# Antibody Fv variants against a Plasmodium ubiquitin-like domain-containing protein

The target is a ubiquitin-like domain-containing protein from Plasmodium: MAHFFKGSISLPMEEDKKNKNIENEEQIKILFHLPNGDIETVYENLSIEVGYLKLKLSKSLQKPYDKFNLLYNNNIMIDPLSIIDIIKAKRESIDIYVNFIE

The starting Fv, with its heavy chain (HC) and light chain (LC) each numbered sequentially: VH: QVQLVQSGAEVKKPGSSVKVSCKASGYTFDLLVISWVRQAPGQGLEWMGRIIIYSDRTNYAQKFQGRVTITADKSTSTAYMELSSLRSEDTAVYYCARTDTRKPSGYALDYWGQGTTVTVSS VL: QSVLTQPPSASGTPGQRVTISCSGSSSNTGPPYINWYQQLPGTAPKLLIYDNNKRPRGVPDRFSGSKSGTSASLAISGLQSEDEADYYCAAYDYSLSAWVFGGGIKLTVL

Modelled complex:
């Protein structure tokens, strides 16, 4: 029988394999190395975007979003990428360095 | 001289699918995020989704989840958007637009394709 | 989810300064960055302002952007007839990994 135009077929939930890679729900421990030497630890989904990490950290540090960068392996982390796009292999934890911009 | 060149206009019947192409030139394709944005006649801009070329990962607007599929072919520097189960309200101009991943605040859609008109009528 | 509100229209005469507004809804804090797009009749949108107040290469300095809290403004000084277009503000919703556009404002140059 033909389906309705709205695609009301009984498919599995929205995370059907045809739509996306499921690995974005895994979490990783992030060690933020602050400029004062303190380390702030958070747990985040591998799918979290760098821009969102910065936004959350900006609020917690009360530091403007455009006044710091995040560094992984001495490279500036780029806002549109997610953690899983940046790391080469799964890790239990990663070290991210916070660099204030004047 | 960055260019995004899209495929030609399409006329479709309700219930069918459409696949629009967007060929990028003048830039390193792997460093792009390609977004798809549509505009119904007389209406505003509506973001549909994107693909991060480097990782082949996609995000779709909730409204289109389950009907839209965005893909890319690195060998031809071409992104594709396929919208299924078409309805008359899907009549719109569909644009591709890019984000350059090397910019620190780089979510901006800094170059846009010319648009592809898709008309859905019975 | 984020909502960006723009007035539906604005007008001015050549040489005037006009200001076009964009505000987040009272139910959100607003995204940190606002972009502005210009859409001339029958054409694709063009990036006009990014990151609140930065101009891409080739955009005249008579276009300027600003943001205060959840409100953003685009100012056009020395208004010209070719500025007659639709103007969209946009913000990225990080929680949804999605762009949000304002409804657009039609600017008429009289």
């Amino acid at each position: 029988m033909a389906h309705f135009f709205k695609g009301s077929i009984s498919l599995p939930m929205e995370e059907d394999k045809k739509n996306k890679n499921i690995e974005n729900e895994e979490q990783i421990k992030i060690l933020f190395h602050l400029p004062n030497g303190d380390i702030e630890t958070v747990y985040e989904n591998l799918s979290i975007e760098v821009g969102y990490l910065k936004l959350k950290l900006s609020k917690s540090l009360q530091k403007p979003y455009d006044k710091f960068n995040l560094l992984y392996n001495n490279n500036i982390m780029i806002d549109p990428l997610s953690i899983i796009d940046i790391i080469k292999a799964k890790r239990e934890s990663i070290d991210i360095y916070v660099n204030f911009i004047e | 001289q960055v260019q995004l060149v899209q495929s030609g206009a399409e006329v479709k019947k309700p219930g069918s699918s459409v696949k629009v192409s967007c060929k990028a030139s003048g830039y390193t394709f792997d460093l792009l995020v390609i977004s798809w944005v549509r505009q119904a006649p007389g209406q505003g801009l509506e973001w549909m989704g994107r693909i991060i070329i480097y990782s082949d990962r996609t995000n779709y607007a909730q409204k289109f989840q389950g009907r839209v599929t965005i893909t890319a072919d690195k060998s031809t520097s071409t992104a594709y958007m396929e919208l299924s189960s078409l309805r008359s309200e899907d009549t719109a101009v569909y644009y591709c637009a890019r984000t350059d991943t090397r910019k620190p605040s780089g979510y901006a859609l800094d170059y846009w394709g010319q648009g592809t008109t898709v008309t859905v009528s019975s | 989810q984020s909502v960006l509100t723009q007035p539906p229209s604005a007008s001015g005469t050549p040489g005037q300064r006009v200001t076009i507004s964009c505000s987040g809804s009272s139910s959100n804090t607003g995204p940190p960055y606002i972009n502005w797009y210009q859409q001339l009749p029958g054409t694709a949108p063009k990036l006009l302002i990014y990151d609140n107040n930065k101009r891409p290469r080739g955009v005249p300095d008579r276009f300027s952007g600003s943001k205060s809290g959840t409100s953003a403004s685009l100012a056009i000084s020395g208004l010209q007839s070719e500025d007659e277009a639709d103007y969209y503000c946009a913000a990225y919703d990080y929680s949804l990994s999605a762009w949000v556009f304002g409804g657009g404002i039609k600017l008429t140059v009289l």

All structures and outcomes here are computed rather than measured, with each edit judged by how a predictive model rates the interface.

## Candidate 1: HC L32D + LC Y94V

Together, HC L32D + LC Y94V rank worse than the starting design, which remains the baseline. LC Tyr94, in CDR-L3, lies against target Gly51, Tyr52 and Leu55, all in a helix, and hydrogen bonds to target Tyr65. The much shorter valine reaches only Gly51. The pose shifts, bringing HC Ile52 against target Asp85.

HC position 32, in CDR-H1, has no consistent target contact as either leucine or aspartate. The lost tyrosine is therefore the likelier cause, although this pairing cannot exclude an indirect cost from the new charge.

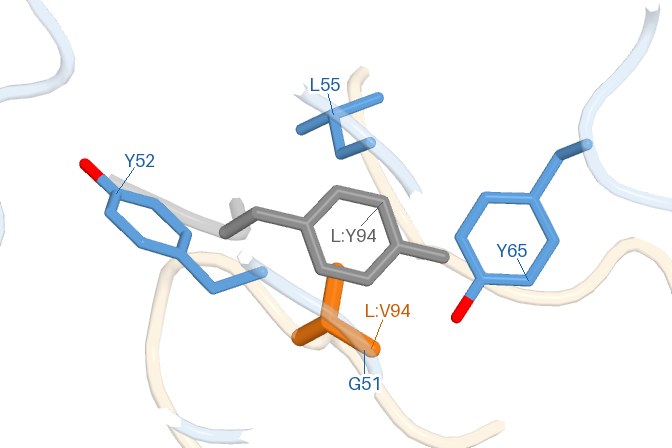
LC Y94V beside target Gly51, Tyr52, Leu55 and Tyr65, with the old side chain in gray, the new one in orange and the target residues in blue. Throughout, dashed lines are the polar contacts of just the one model drawn; the text counts only contacts that most of the models share.

## Candidate 2: LC P32Q

LC P32Q ranks about level with the baseline and is not kept. The CDR-L1 proline rests on target Leu55, and glutamine does the same from a shifted pose. Its methylene groups can plausibly stand in for the proline ring, so this contact does not appear to depend on proline's rigidity.

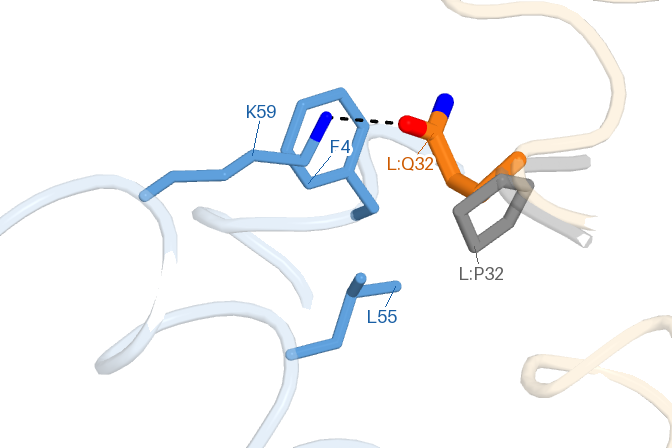
LC P32Q near target Phe4, Leu55 and Lys59, with the old binder overlaid on the new pose.

## Candidate 3: HC Y107E

The calculation has no real preference between HC Y107E and the baseline, so tyrosine stays. In CDR-H3, HC Tyr107 hydrogen bonds to target Glu49 and the backbone of Asp79, and lies against Gly51, Asp79 and Pro80. Glutamate gives these up and places a negative charge near Glu49.

You would expect a penalty from both the lost packing and the repulsion. The pose does move, but the contacts do not explain why the ranking holds.

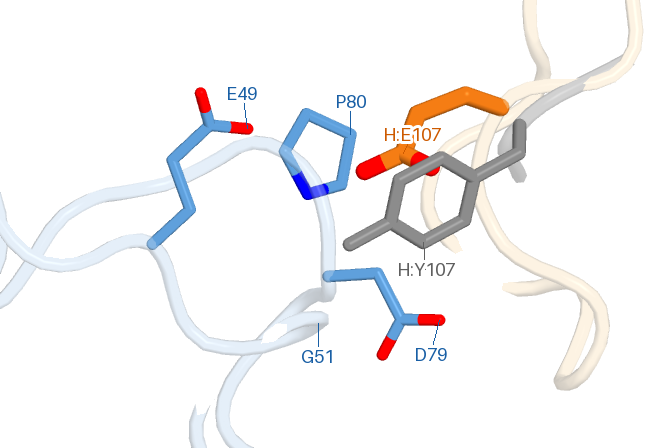
HC Y107E with target Glu49, Gly51, Asp79 and Pro80.

## Candidate 4: LC S97G

With LC S97G the ranking is essentially unchanged, and the baseline stands. LC Ser97, in CDR-L3, hydrogen bonds to target Glu49. Glycine has no hydroxyl to offer and only grazes target Lys18 and Glu49 in the altered pose. The serine may be dispensable because Glu49 has other partners in the baseline, including a salt bridge with HC Arg50.

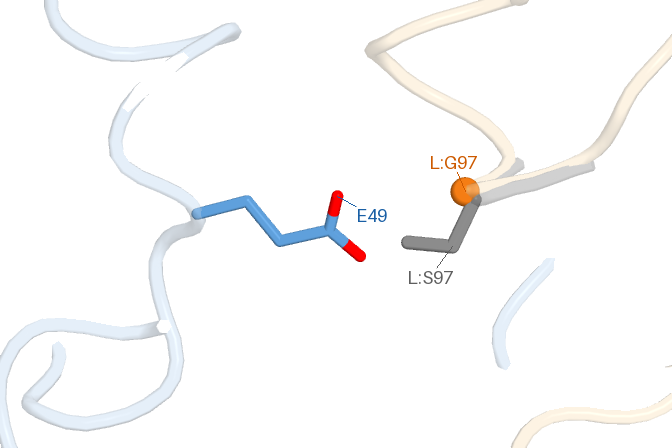
LC S97G next to target Glu49, with the old binder superimposed on the new pose.

## Candidate 5: LC Y33W

LC Y33W is neither favored nor disfavored, and is set aside. The CDR-L1 tyrosine sits against the target loop residues Tyr65 and Asp66. As the binder repositions, tryptophan keeps the Tyr65 contact and loses Asp66. Either aromatic side chain seems adequate here, and the larger ring system finds no additional partner.

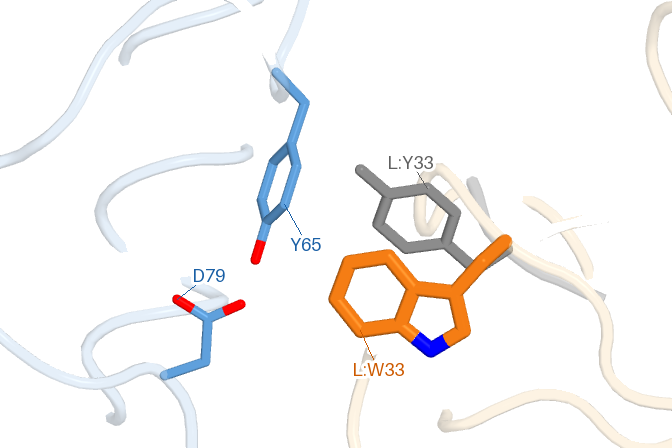
LC Y33W with target Tyr65 and Asp79, the old binder placed on the new pose.

## Candidate 6: HC G106M + LC T29W

The pair HC G106M + LC T29W ranks much like the baseline, and neither edit is carried forward. HC Gly106, in CDR-H3, only brushes target Asp79 and Pro80, and methionine makes no lasting contact after the pose shifts. LC position 29, in CDR-L1, has no stable target partner before or after. Added hydrophobic bulk generally helps an interface when it has a surface to cover, and these side chains apparently find none.

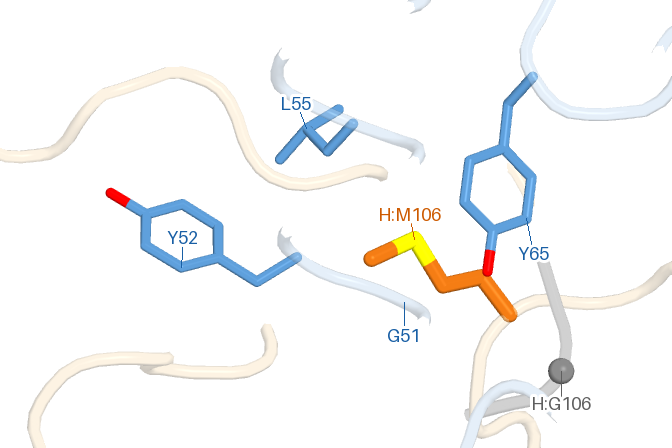
HC G106M with target Gly51, Tyr52, Leu55 and Tyr65, the old binder overlaid on the new pose.

## Candidate 7: HC S105N

HC S105N makes no appreciable difference to the ranking, so serine remains. This CDR-H3 residue has only a glancing contact with target Asp79. An asparagine amide could in principle donate a hydrogen bond to that carboxylate, but in the shifted model it engages nothing consistently. There seems to have been little to lose.

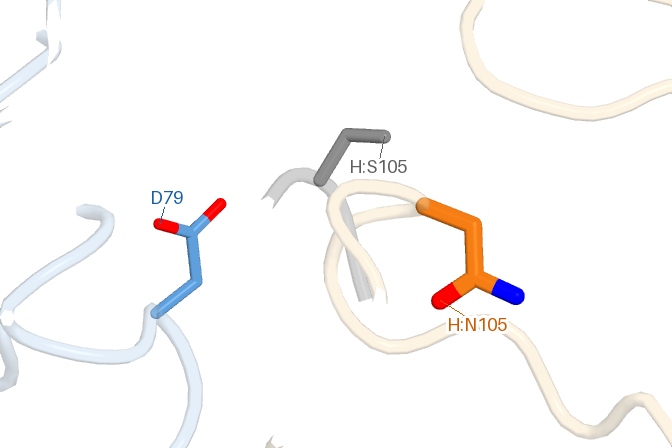
HC S105N shown with target Asp79.

## Candidate 8: LC Y92W

LC Y92W comes out about even with the baseline and is not adopted. LC Tyr92, in CDR-L3, both lies against target Glu49 and hydrogen bonds to it. Tryptophan preserves both interactions despite a change in pose. Its indole offers a flat face and an NH donor, a reasonable substitute for tyrosine's ring and hydroxyl.

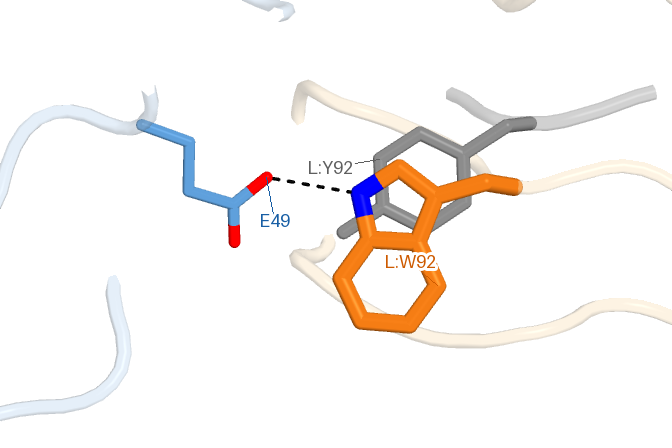
LC Y92W beside target Glu49.

## Candidate 9: LC Y92Q

LC Y92Q is strongly disfavored by the calculation, and the baseline keeps its tyrosine. Where LC Tyr92 has a defined place against target Glu49, the glutamine variant cannot be positioned on the target with confidence, so there are no new contacts to interpret.

Glutamine can also donate a hydrogen bond, yet it fares far worse than tryptophan. That suggests the aromatic ring matters, either for covering Glu49 or for supporting the shape of CDR-L3.

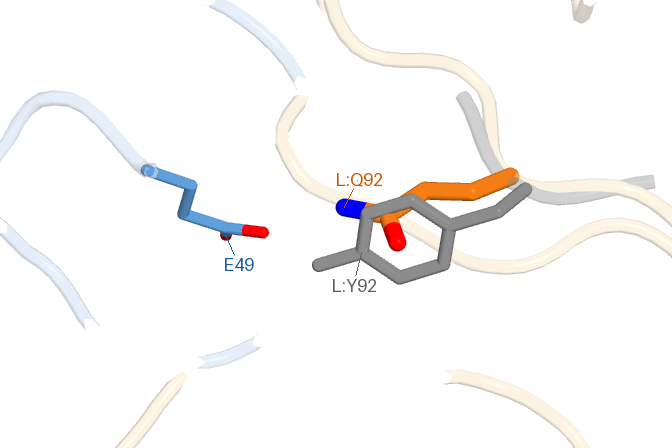
LC Y92Q and target Glu49, with the variant placed on the earlier design's pose.

## Candidate 10: HC Y54I + HC P104F

HC Y54I + HC P104F ranks better, and both edits enter the baseline. In CDR-H2, HC Tyr54 makes only marginal contact with target Asp85. In the new pose, isoleucine settles against target Leu11 and Leu81, a natural match between aliphatic side chains. In CDR-H3, HC Pro104 skims target Asp79, while phenylalanine has no persistent contact.

The new hydrophobic packing is the most visible explanation. Neither edit is tested alone, however, and replacing a proline could change how CDR-H3 sits, so the credit belongs to the pair.

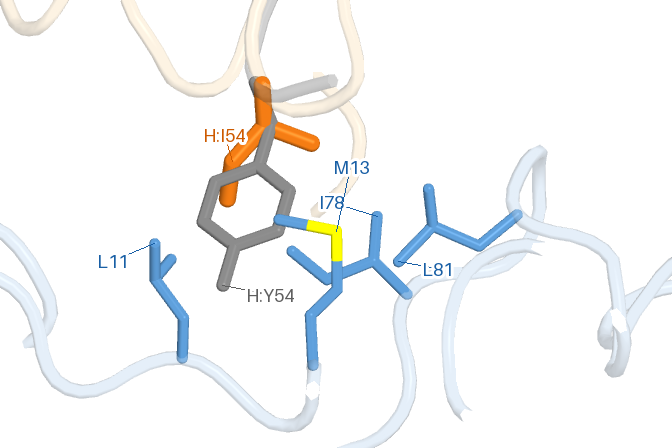
HC Y54I among target Leu11, Met13, Ile78 and Leu81, with the old binder superimposed on the new pose.

## Candidate 11: HC R102G

Against the updated baseline, HC R102G ranks about the same and is dropped. HC Arg102, in CDR-H3, leans on target Phe4 near the N-terminus. With glycine the pose shifts, leaving just a faint contact with target His3. Since the whole side chain can go at no clear cost, the arginine probably contributes little.

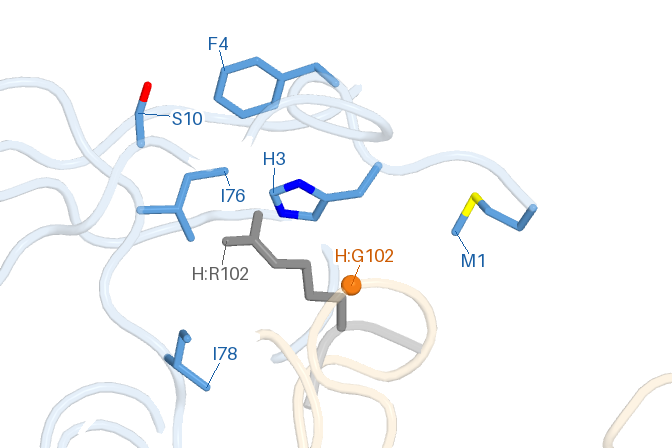
HC R102G with target Met1, His3, Phe4, Ser10, Ile76 and Ile78.

## Candidate 12: HC V33L

HC V33L leaves the ranking roughly where it is, and valine is retained. Both side chains at this CDR-H1 position contact target Pro80, but the pose adjusts around them. HC Ser55 gains a hydrogen bond to target Asp85, and HC Arg57 gains one to target Ser82 along with packing against Ile84. Meanwhile, HC Ile52 loses its contact with target Pro80. These changes may offset one another, and extra hydrogen bonds in a model need not mean a better rank.

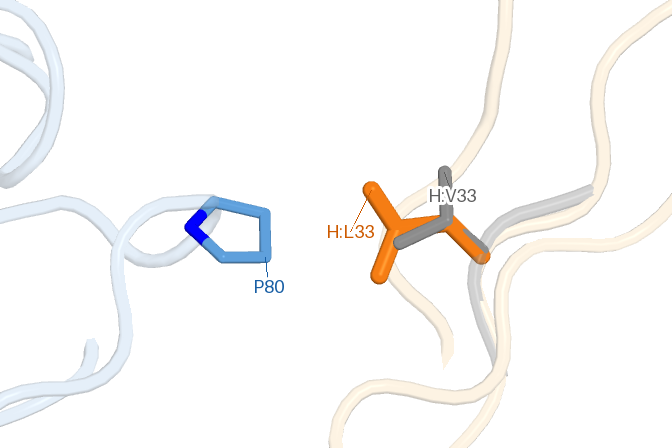
HC V33L beside target Pro80, with the old binder overlaid on the new pose.

## Candidate 13: HC T101L

The calculation favors HC T101L, which joins the baseline. HC Thr101, in CDR-H3, sits against target Ile78 and Pro80, and leucine has the same partners after a shift in pose.

The difference presumably lies in the quality of the fit. These target loop residues present a nonpolar surface, whereas threonine is short and carries a hydroxyl that is costly to bury unpaired. Leucine reaches farther with a purely hydrocarbon side chain.

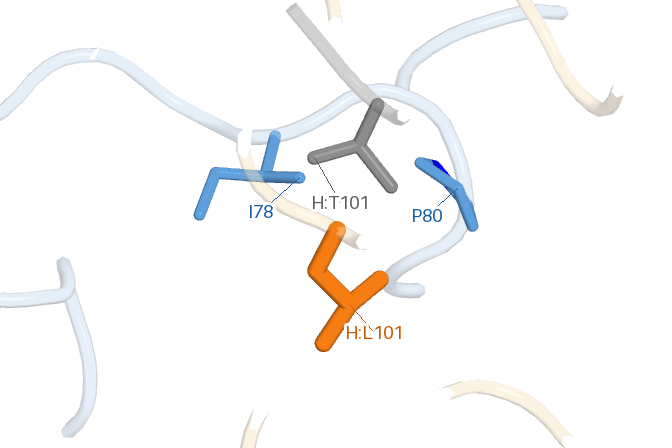
HC T101L with target Ile78 and Pro80.

## Candidate 14: HC R102Y

HC R102Y ranks better and is carried forward. In the baseline containing HC Leu101, HC Arg102 rests on target Phe5. Tyrosine instead lies against target Ile78, on the patch its neighbor already covers. As the pose moves, LC Tyr94 exchanges its hydrogen bond to target Tyr65 for packing against that residue.

This fits the neutral result with glycine, although that came from an earlier baseline. Removing arginine seems to do little by itself, so the gain likely comes from putting a ring against Ile78.

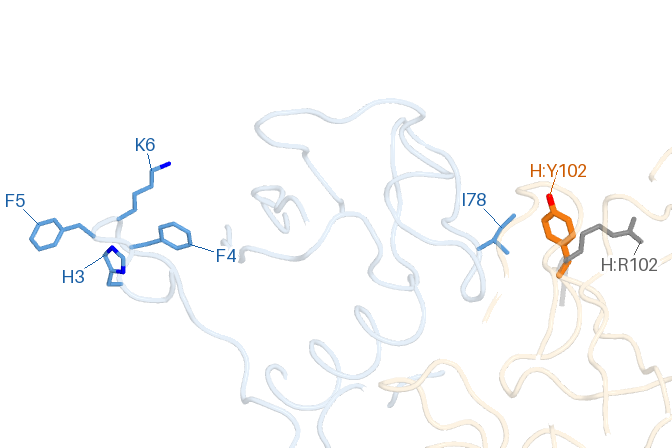
HC R102Y with target His3, Phe4, Phe5, Lys6 and Ile78.

## Candidate 15: LC Y94R

LC Y94R ranks far worse than the baseline and is discarded. LC Tyr94 now spans target Gly51, Tyr52, Leu55 and Tyr65. Arginine still contacts Gly51 and Tyr65, and even adds a hydrogen bond to Tyr65 and a salt bridge with target Asp79, but it loses Tyr52 and Leu55.

The shifted pose has wider costs. HC Tyr107 loses its hydrogen bond to target Glu49, LC Tyr92 stops packing against that residue, and LC Pro32 leaves target Leu55. Valine also failed to reach Tyr52 and Leu55, which suggests that a broad ring against this helix helps seat the binder in a way a new salt bridge cannot replace.

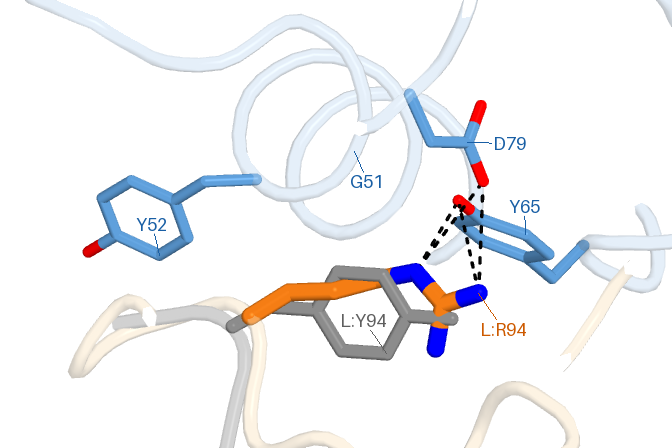
LC Y94R with target Gly51, Tyr52, Tyr65 and Asp79, the old binder placed on the new pose.

## Candidate 16: LC Y92F

LC Y92F is on a par with the baseline, which stays as it is. Phenylalanine still lies against target Glu49 but lacks the hydroxyl that makes tyrosine's hydrogen bond. With tryptophan and phenylalanine both tolerated and glutamine strongly disfavored, the simplest reading is that this position needs the ring and can spare the bond.

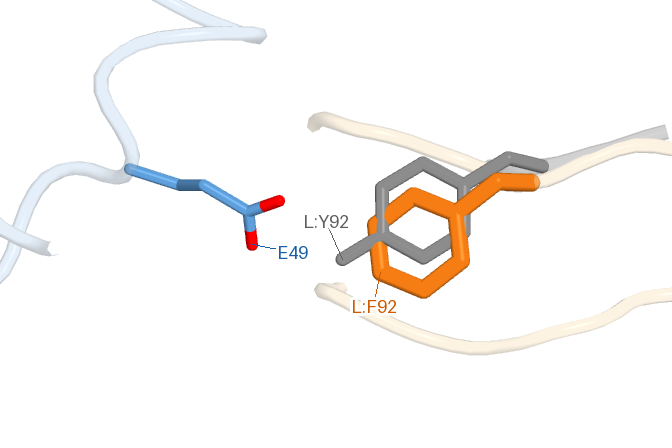
LC Y92F next to target Glu49.

## The best-ranked design

Candidate 14 is the best overall, carrying HC Y54I + HC T101L + HC R102Y + HC P104F with an unchanged LC. It ranks far better than the start, and its interface is predicted with moderate confidence.

Its sequence is: VH: QVQLVQSGAEVKKPGSSVKVSCKASGYTFDLLVISWVRQAPGQGLEWMGRIIIISDRTNYAQKFQGRVTITADKSTSTAYMELSSLRSEDTAVYYCARTDLYKFSGYALDYWGQGTTVTVSS VL: QSVLTQPPSASGTPGQRVTISCSGSSSNTGPPYINWYQQLPGTAPKLLIYDNNKRPRGVPDRFSGSKSGTSASLAISGLQSEDEADYYCAAYDYSLSAWVFGGGIKLTVL

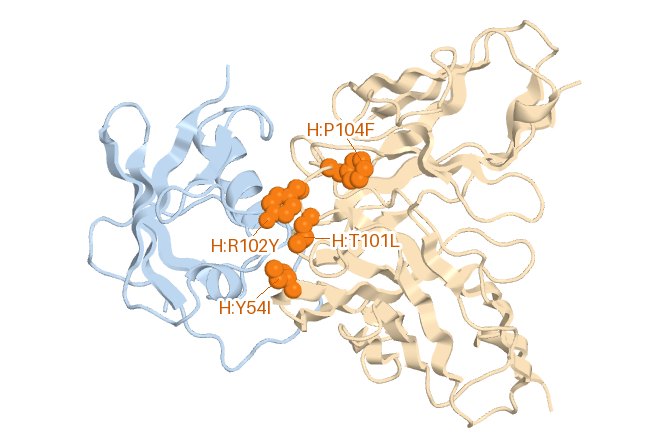
The whole final complex, with the target in pale blue, the binder in pale orange and the side chains that differ from the start as orange spheres.

## What this target wants from a binder

The predictions favor nonpolar coverage of target Ile78 and Pro80. Leucine at HC 101 and tyrosine at HC 102 each improve the ranking as single edits. HC Ile54 and HC Phe104 are supported only as a pair, and neither keeps a steady target contact in the final model.

On the LC, the calculation favors aromatic residues in CDR-L3: tyrosine at 94 against target Gly51, Tyr52, Leu55 and Tyr65, and tyrosine, phenylalanine or tryptophan at 92 against target Glu49. Avoid glutamine at LC 92, arginine at LC 94 and probably valine there too.

In the model, HC Arg50 and HC Arg57 form salt bridges with target Glu49 and Asp85, respectively, although no candidate tests their importance. The hydrogen bonds from LC Tyr92, LC Ser97 and HC Tyr107 to target Glu49 each appear individually dispensable. Overall, the predictions favor keeping the CDR-L3 rings and fitting hydrophobic side chains to the target's Ile78 and Pro80, and they disfavor trading that aromatic packing for a polar or charged group.